The starting design was an antibody Fv directed at a TetR family transcriptional regulator from the Sinorhizobium/Ensifer group, possibly just one domain of it.

Target: MLRHYEQANTILPDGIKLLDEVFTEILTDKGLPRDCEAAARIATALFSIYLSGVRERDRLRQMVEVG

Starting design: VH: EVQLVESGGGLVQPGGSLRLSCAASGFDLKYYNIHWVRQAPGKGLEWVASILPVFDLRSYADSVKGRFTISADTSKNTAYLQMNSLRAEDTAVYYCARAQFINEGPYTLSEYIDYWGQGTLVTVSS VL: DIQMTQSPSSLSASVGDRVTITCRASQSIYSSVAWYQQKPGKAPKLLIYSDSTLQSGVPSRFSGSRSGTDFTLTISSLQPEDFATYYCQQSGYTIGTLTFGQGTKVEIK

Modelled complex:
Amino acid sequence: MLRHYEQANTILPDGIKLLDEVFTEILTDKGLPRDCEAAARIATALFSIYLSGVRERDRLRQMVEVG
Amino acid sequence: EVQLVESGGGLVQPGGSLRLSCAASGFDLKYYNIHWVRQAPGKGLEWVASILPVFDLRSYADSVKGRFTISADTSKNTAYLQMNSLRAEDTAVYYCARAQFINEGPYTLSEYIDYWGQGTLVTVSS
Amino acid sequence: DIQMTQSPSSLSASVGDRVTITCRASQSIYSSVAWYQQKPGKAPKLLIYSDSTLQSGVPSRFSGSRSGTDFTLTISSLQPEDFATYYCQQSGYTIGTLTFGQGTKVEIK
Repeated sequence: MLRHYEQANTILPDGIKLLDEVFTEILTDKGLPRDCEAAARIATALFSIYLSGVRERDRLRQMVEVG
Repeated sequence: EVQLVESGGGLVQPGGSLRLSCAASGFDLKYYNIHWVRQAPGKGLEWVASILPVFDLRSYADSVKGRFTISADTSKNTAYLQMNSLRAEDTAVYYCARAQFINEGPYTLSEYIDYWGQGTLVTVSS
Repeated sequence: DIQMTQSPSSLSASVGDRVTITCRASQSIYSSVAWYQQKPGKAPKLLIYSDSTLQSGVPSRFSGSRSGTDFTLTISSLQPEDFATYYCQQSGYTIGTLTFGQGTKVEIK
């Protein structure tokens, strides 16, 4: 039995996991460690873009790289 | 079942150090903002620090900056609070807490705590 | 830096009373408020998030509302198990920062 469970505006773990996947790709391409200042800025930017409504992997990556 | 279990509290002299642990079960700690919130005897709740382990994003209250370090070991599903240079005013029950994020609209994020641990007592006294 | 001023700091009430607790933010912000209940010797428990959404399992006698920078928790008909301390909480601008009100203790009259 599946229930439609809606919590308005709560960011579910799957959304955070998508952001982690994009983040990991960017860090790998840039050769950055996860615990550096540049990585923290990338993570914050990804959050901001996600909050603006962008949910698609390629678009998230494209938009953070323009910034 | 979601659980958070704090450990590592005890009696310590001023200037001493303690390391608190928060063992999480029933969820992957990596993807949640994990908070430490303390409560001095007879007082209210005071936020201390947070970590979002997946991004290693850390925040600290001004009262603990430079003295406390929050960290996580995602392979053990555990968060930590290293407390150095302890003072009498750090005496409190320390709670570990899991937060959910709320998207409030463009560039606005809120959090709420959906699960709390039982707390661990830290007493700083000579 | 958002400060939350909670009022009253304590109140006495009887079973069946309507109880209202107010939390005021020091600045106009868009983030929502959560409310917690804490009984002596116990960890806090989430009651309400996103200003007015009841957490699963919380009785419908609890309600929350927002008017500008004023946030209100109402207990429509106080029950014996509702004697506790209540805290409001708001998020800061930086991810992970939280602010609590100082608490409101609800006691038996």

All structures and binding outcomes here were computed, not measured. Binder residues are marked HC (heavy chain) or LC (light chain), unmarked residues are the target's, and numbering runs sequentially along each chain.

In CDR-H2, HC Phe55 sat among Leu19, Asp20, Phe23, Ala43 and Phe47, a largely nonpolar helical surface. CDR-H3 ran alongside a target loop, with HC Phe101 and HC Asn103 making backbone hydrogen bonds to Ile11 and Asn9. CDR-H1 lay against Ile16 and Lys17, and HC Lys30 formed a salt bridge with Asp20.

Round 1 combined HC Leu52→Tyr, HC Asn103→Phe and HC Tyr112→Leu. The original residues touched, respectively, Phe47; Asn9, Ile11 and Leu51; and Thr10. Should these be adopted, the model predicted, the target would be held more weakly. No reliable pose emerged, so neither new contacts nor a culprit could be identified.

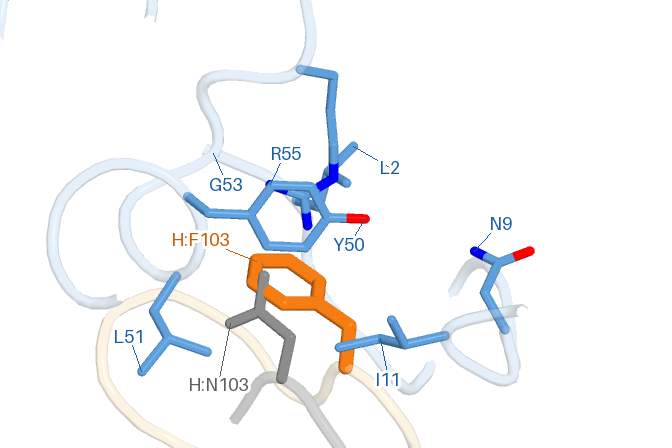
HC Asn103→Phe near Asn9, Ile11 and Leu51, with the old side chain gray, the new one orange and target residues blue. Throughout, dashed lines are the polar contacts of just the one model drawn; the text counts only contacts that most of the models share.

Round 2 tried HC Tyr31→Arg, HC Phe55→Val and HC Tyr112→Ala, replacing the rings that met Ile16 and Lys17, the nonpolar surface, and Thr10. As for this trio, predicted binding ended up far worse. The binder could not be placed with confidence, plausibly because so much aromatic surface disappeared at once.

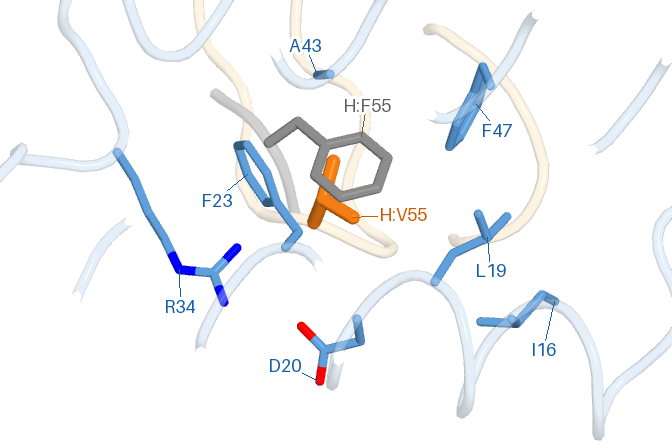
HC Phe55→Val among Leu19, Phe23, Ala43 and Phe47.

Round 3 brought HC Phe55→Tyr at the nonpolar surface, HC Tyr112→Phe at the hydrogen bond to Thr10, and LC Tyr49→Trp at a framework position without steady contact. Bearing these substitutions, the binder was predicted to bind less strongly. Its pose was uncertain. Burying a hydroxyl at HC position 55 may be costly, but that change was not isolated.

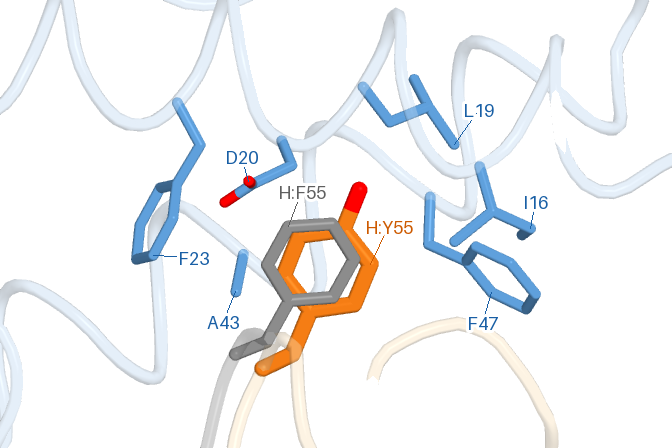
HC Phe55→Tyr among Leu19, Phe23, Ala43 and Phe47.

Round 4 made HC Tyr107→Lys, where the ring had grazed Ser48, Leu51 and Ser52. The substitution had essentially no effect on predicted binding. Lysine still brushed Ser48 and Leu51, suggesting a tolerant edge position.

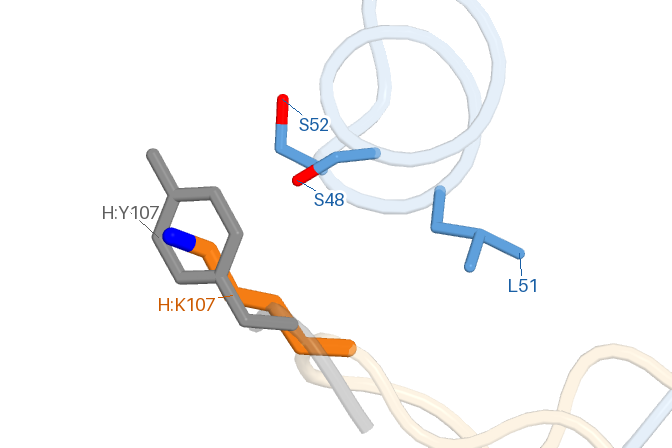
HC Tyr107→Lys beside Ser48, Leu51 and Ser52.

Round 5 tested HC Gly105→Arg, at a residue in faint contact with Leu51. With it adopted, the target was predicted to be held more tightly, and this became the best design so far. Arginine itself only skimmed Leu51. However, HC Asn103 gained a hydrogen bond to Arg55 and HC Tyr107 a backbone one to Leu51, while the HC Lys30 salt bridge lapsed. The benefit probably came indirectly, through the loop's conformation.

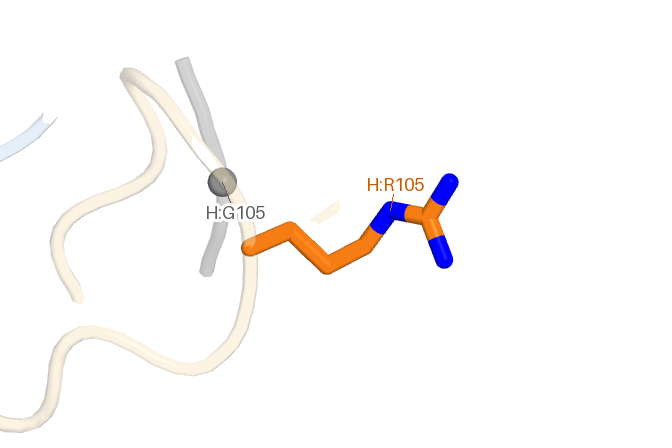
HC Gly105→Arg, with no target residue near enough to draw.

Round 6 joined HC Leu52→Ile, HC Phe55→Tyr and HC Pro106→Glu. The leucine had touched Phe47, the phenylalanine Leu19, Asp20, Phe23 and Ala43, and the proline Tyr5 and Ser52. The binder ended up binding far worse in the prediction, with no dependable pose. Disturbing CDR-H2 packing while removing a loop-stiffening proline may have been too much.

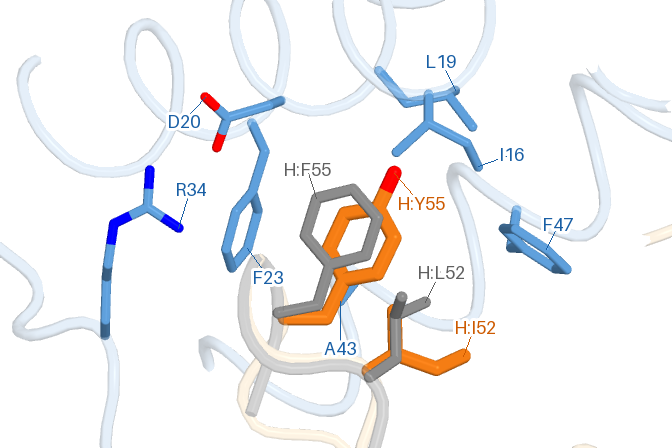
HC Phe55→Tyr and HC Leu52→Ile near Leu19, Phe23 and Phe47.

Round 7 introduced HC Tyr31→Asn, HC Phe55→Met and HC Asn103→Tyr. These altered the contact with Ile16 and Lys17, the nonpolar surface, and a residue hydrogen-bonded to Asn9, Leu51 and Arg55. Bearing all three, the binder was expected to bind less strongly. The pose shifted. Methionine still reached Leu19 and Phe23, but the new asparagine only grazed Ile16, and the new tyrosine lay against Leu51 and Ser52 without the old hydrogen bonds. HC Phe101 also lost its backbone bond to Ile11, so loosened loop pairing probably contributed.

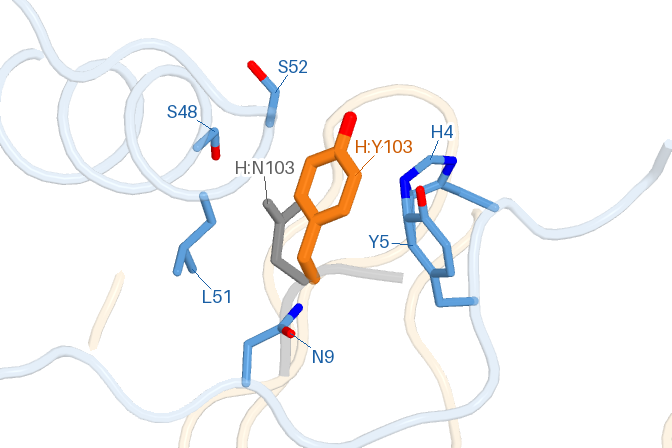
HC Asn103→Tyr near Asn9, Leu51 and Ser52, with the old binder laid onto the new pose.

Round 8 made HC Asp56→Pro, at a CDR-H2 residue with no consistent target contact. The substitution greatly improved predicted binding and was carried forward. Proline rested against Asp35, HC Arg58 formed a salt bridge with that same aspartate, and HC Leu57 regained Ala43. Removing a negative charge near Asp35 likely relieved repulsion, and proline may also have steadied the turn.

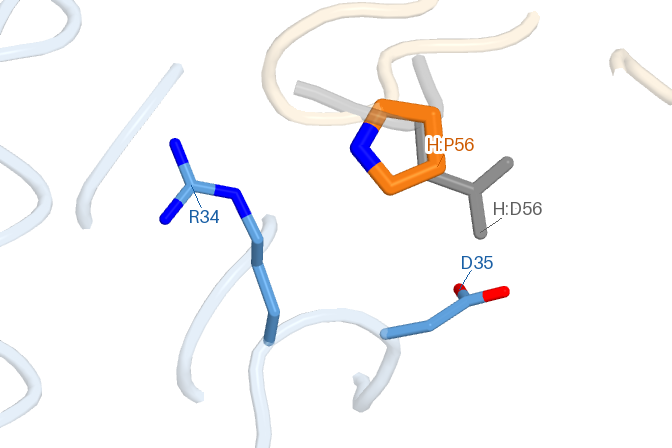
HC Asp56→Pro beside Arg34 and Asp35.

Round 9 combined HC Phe55→Tyr, HC Leu57→Thr and HC Leu109→Gly. The old side chains covered, respectively, Leu19, Phe23 and Ala43; Ala40 and Ala43; and Phe47 and Leu51. Should these be adopted, the model indicated, the target would be held far more weakly. No trustworthy pose remained. Each change made a hydrophobic contact residue more polar or removed its side chain, a likely collective cause.

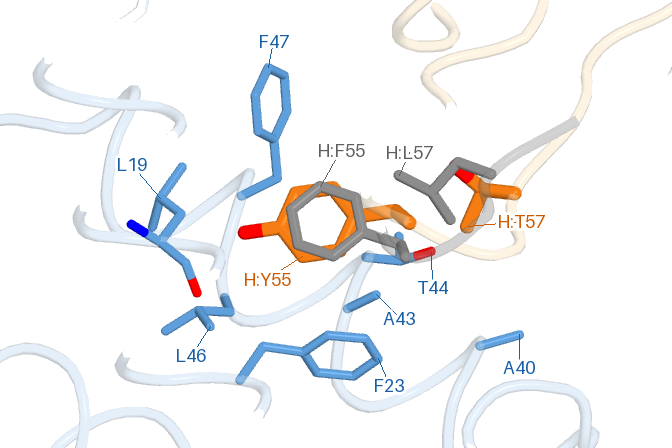
HC Phe55→Tyr and HC Leu57→Thr near Phe23, Ala40, Ala43 and Phe47.

Round 10 tried HC Tyr112→Arg, where the tyrosine no longer touched the target steadily. The binder ended up with better predicted binding, making this the best design so far. Arginine had no steady contact either, but HC Tyr31 gained Pro13, HC Val54 gained Ile16, and the HC Phe55 backbone hydrogen-bonded to Arg34. The contacts offered no direct explanation.

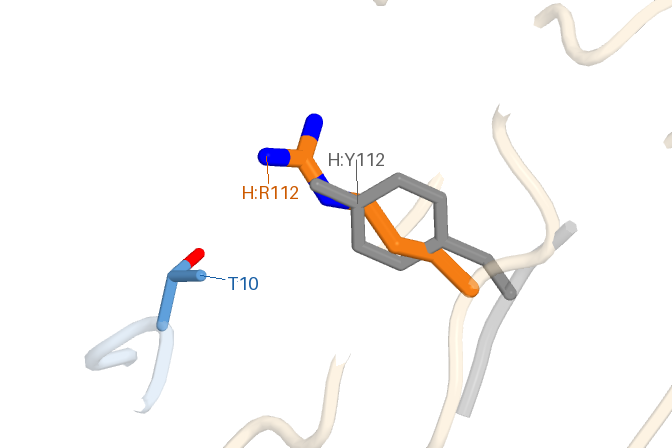
HC Tyr112→Arg near Thr10.

Round 11 tested HC Tyr107→Ser, at a residue touching Ser52 and backbone-bonded to Leu51. Bearing this substitution, the binder had about the same predicted strength, and tyrosine stayed. Serine lost Ser52 but kept the backbone bond. As with lysine, the ring appeared dispensable.

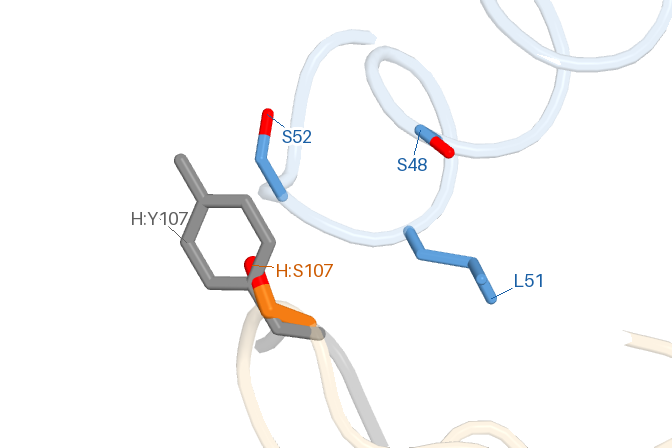
HC Tyr107→Ser beside Ser48, Leu51 and Ser52.

Round 12 brought HC Tyr32→His, the reversion HC Arg105→Gly, and LC Ile95→Phe. The outgoing residues met Pro13, Leu51 (faintly) and Phe47, respectively. Together the substitutions improved predicted binding, and all were kept. Histidine only brushed Pro13, glycine skimmed Leu51, and the new phenylalanine lay against Phe47. HC Asn103 gained a hydrogen bond to Glu6, and HC Phe101 regained Ile16. Aromatic packing against Phe47 may have helped, though no single change could be credited.

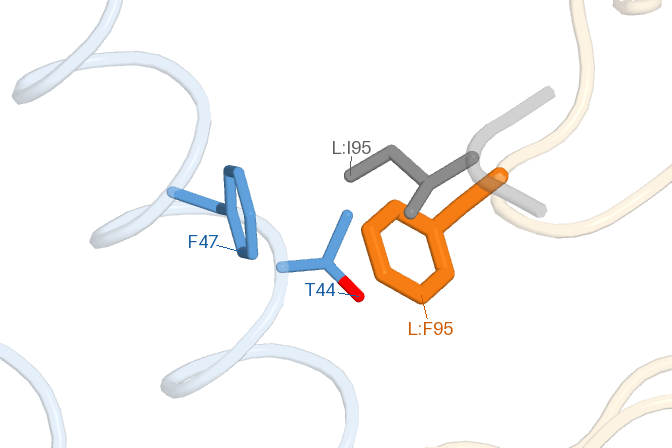
LC Ile95→Phe beside Thr44 and Phe47.

Round 13 made HC Tyr31→Thr, replacing a ring spread across Pro13, Ile16 and Lys17. With it adopted, the target was predicted to be held far more weakly. Threonine reached only Ile16, the pose shifted, and HC Pro56 and HC Gln100 lost Asp35 and Thr10. The broad ring probably helped seat the whole binder, consistent with the setbacks involving arginine and asparagine here.

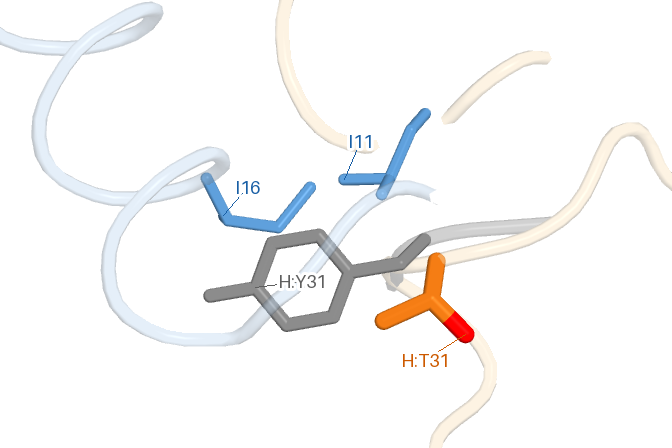
HC Tyr31→Thr near Ile11 and Ile16, with the old binder laid onto the new pose.

Round 14 tried HC Thr108→Gly, at a residue only just reaching Leu51. Predicted binding ended up about as before, and threonine was retained. Glycine kept the faint contact, while HC Tyr107 slipped off Ser48 and Ser52, again suggesting that this edge contributed little.

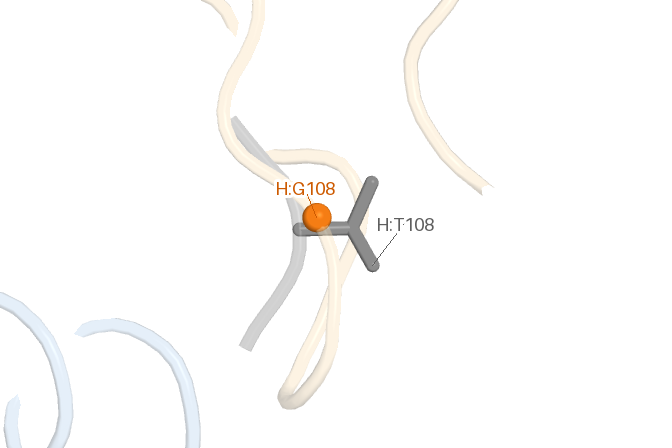
HC Thr108→Gly, with no target residue near enough to draw.

Round 15 tested HC Gly105→Tyr, where glycine lay lightly against Leu51. Bearing this substitution, the binder was predicted to bind less strongly, so glycine stayed. Tyrosine merely grazed Tyr5, and HC Asn103 exchanged Glu6 for Arg55. That Arg55 bond had accompanied a gain in round 5, so the effect of HC position 105 seemed to depend on side chain and context in ways the contacts did not settle.

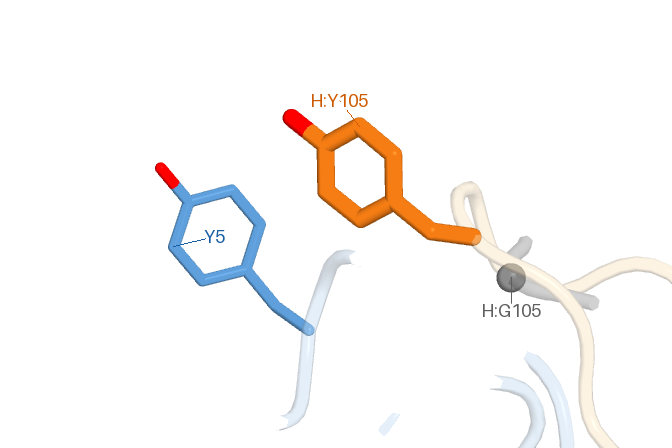
HC Gly105→Tyr near Tyr5.

The best design overall came from round 12, carrying HC Tyr32→His, HC Asp56→Pro, HC Tyr112→Arg and LC Ile95→Phe. Its predicted binding was far better than the starting design's, with a confidently modelled interface in which HC Arg112 now hydrogen-bonded to Thr10.

Final design: VH: EVQLVESGGGLVQPGGSLRLSCAASGFDLKYHNIHWVRQAPGKGLEWVASILPVFPLRSYADSVKGRFTISADTSKNTAYLQMNSLRAEDTAVYYCARAQFINEGPYTLSERIDYWGQGTLVTVSS VL: DIQMTQSPSSLSASVGDRVTITCRASQSIYSSVAWYQQKPGKAPKLLIYSDSTLQSGVPSRFSGSRSGTDFTLTISSLQPEDFATYYCQQSGYTFGTLTFGQGTKVEIK

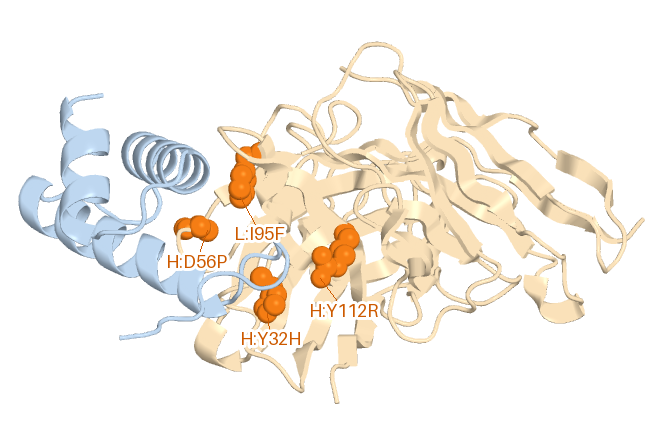
The final complex, with the target pale blue, the binder pale orange and side chains that differ from the start as orange spheres.

The predictions favored hydrophobic cover for the target's helices: HC Phe55 against Leu19 and Phe23, HC Leu57 against Ala40 and Ala43, and HC Phe101, HC Leu109 and LC Phe95 around Phe47. They favored a broad ring at HC position 31 over Pro13, Ile16 and Lys17, and proline at HC position 56 with HC Arg58 facing Asp35. Along the Glu6 to Ile11 stretch, they favored backbone pairing, with polar support from HC Asn103 and HC Arg112. HC positions 107 and 108 tolerated the changes tried.

The predictions argued against an acidic residue beside Asp35, a small side chain at HC position 31 and tyrosine at HC position 105. Every design that replaced HC Phe55, HC Leu52 or HC Asn103 also fared worse, although those substitutions were only ever tested in combination.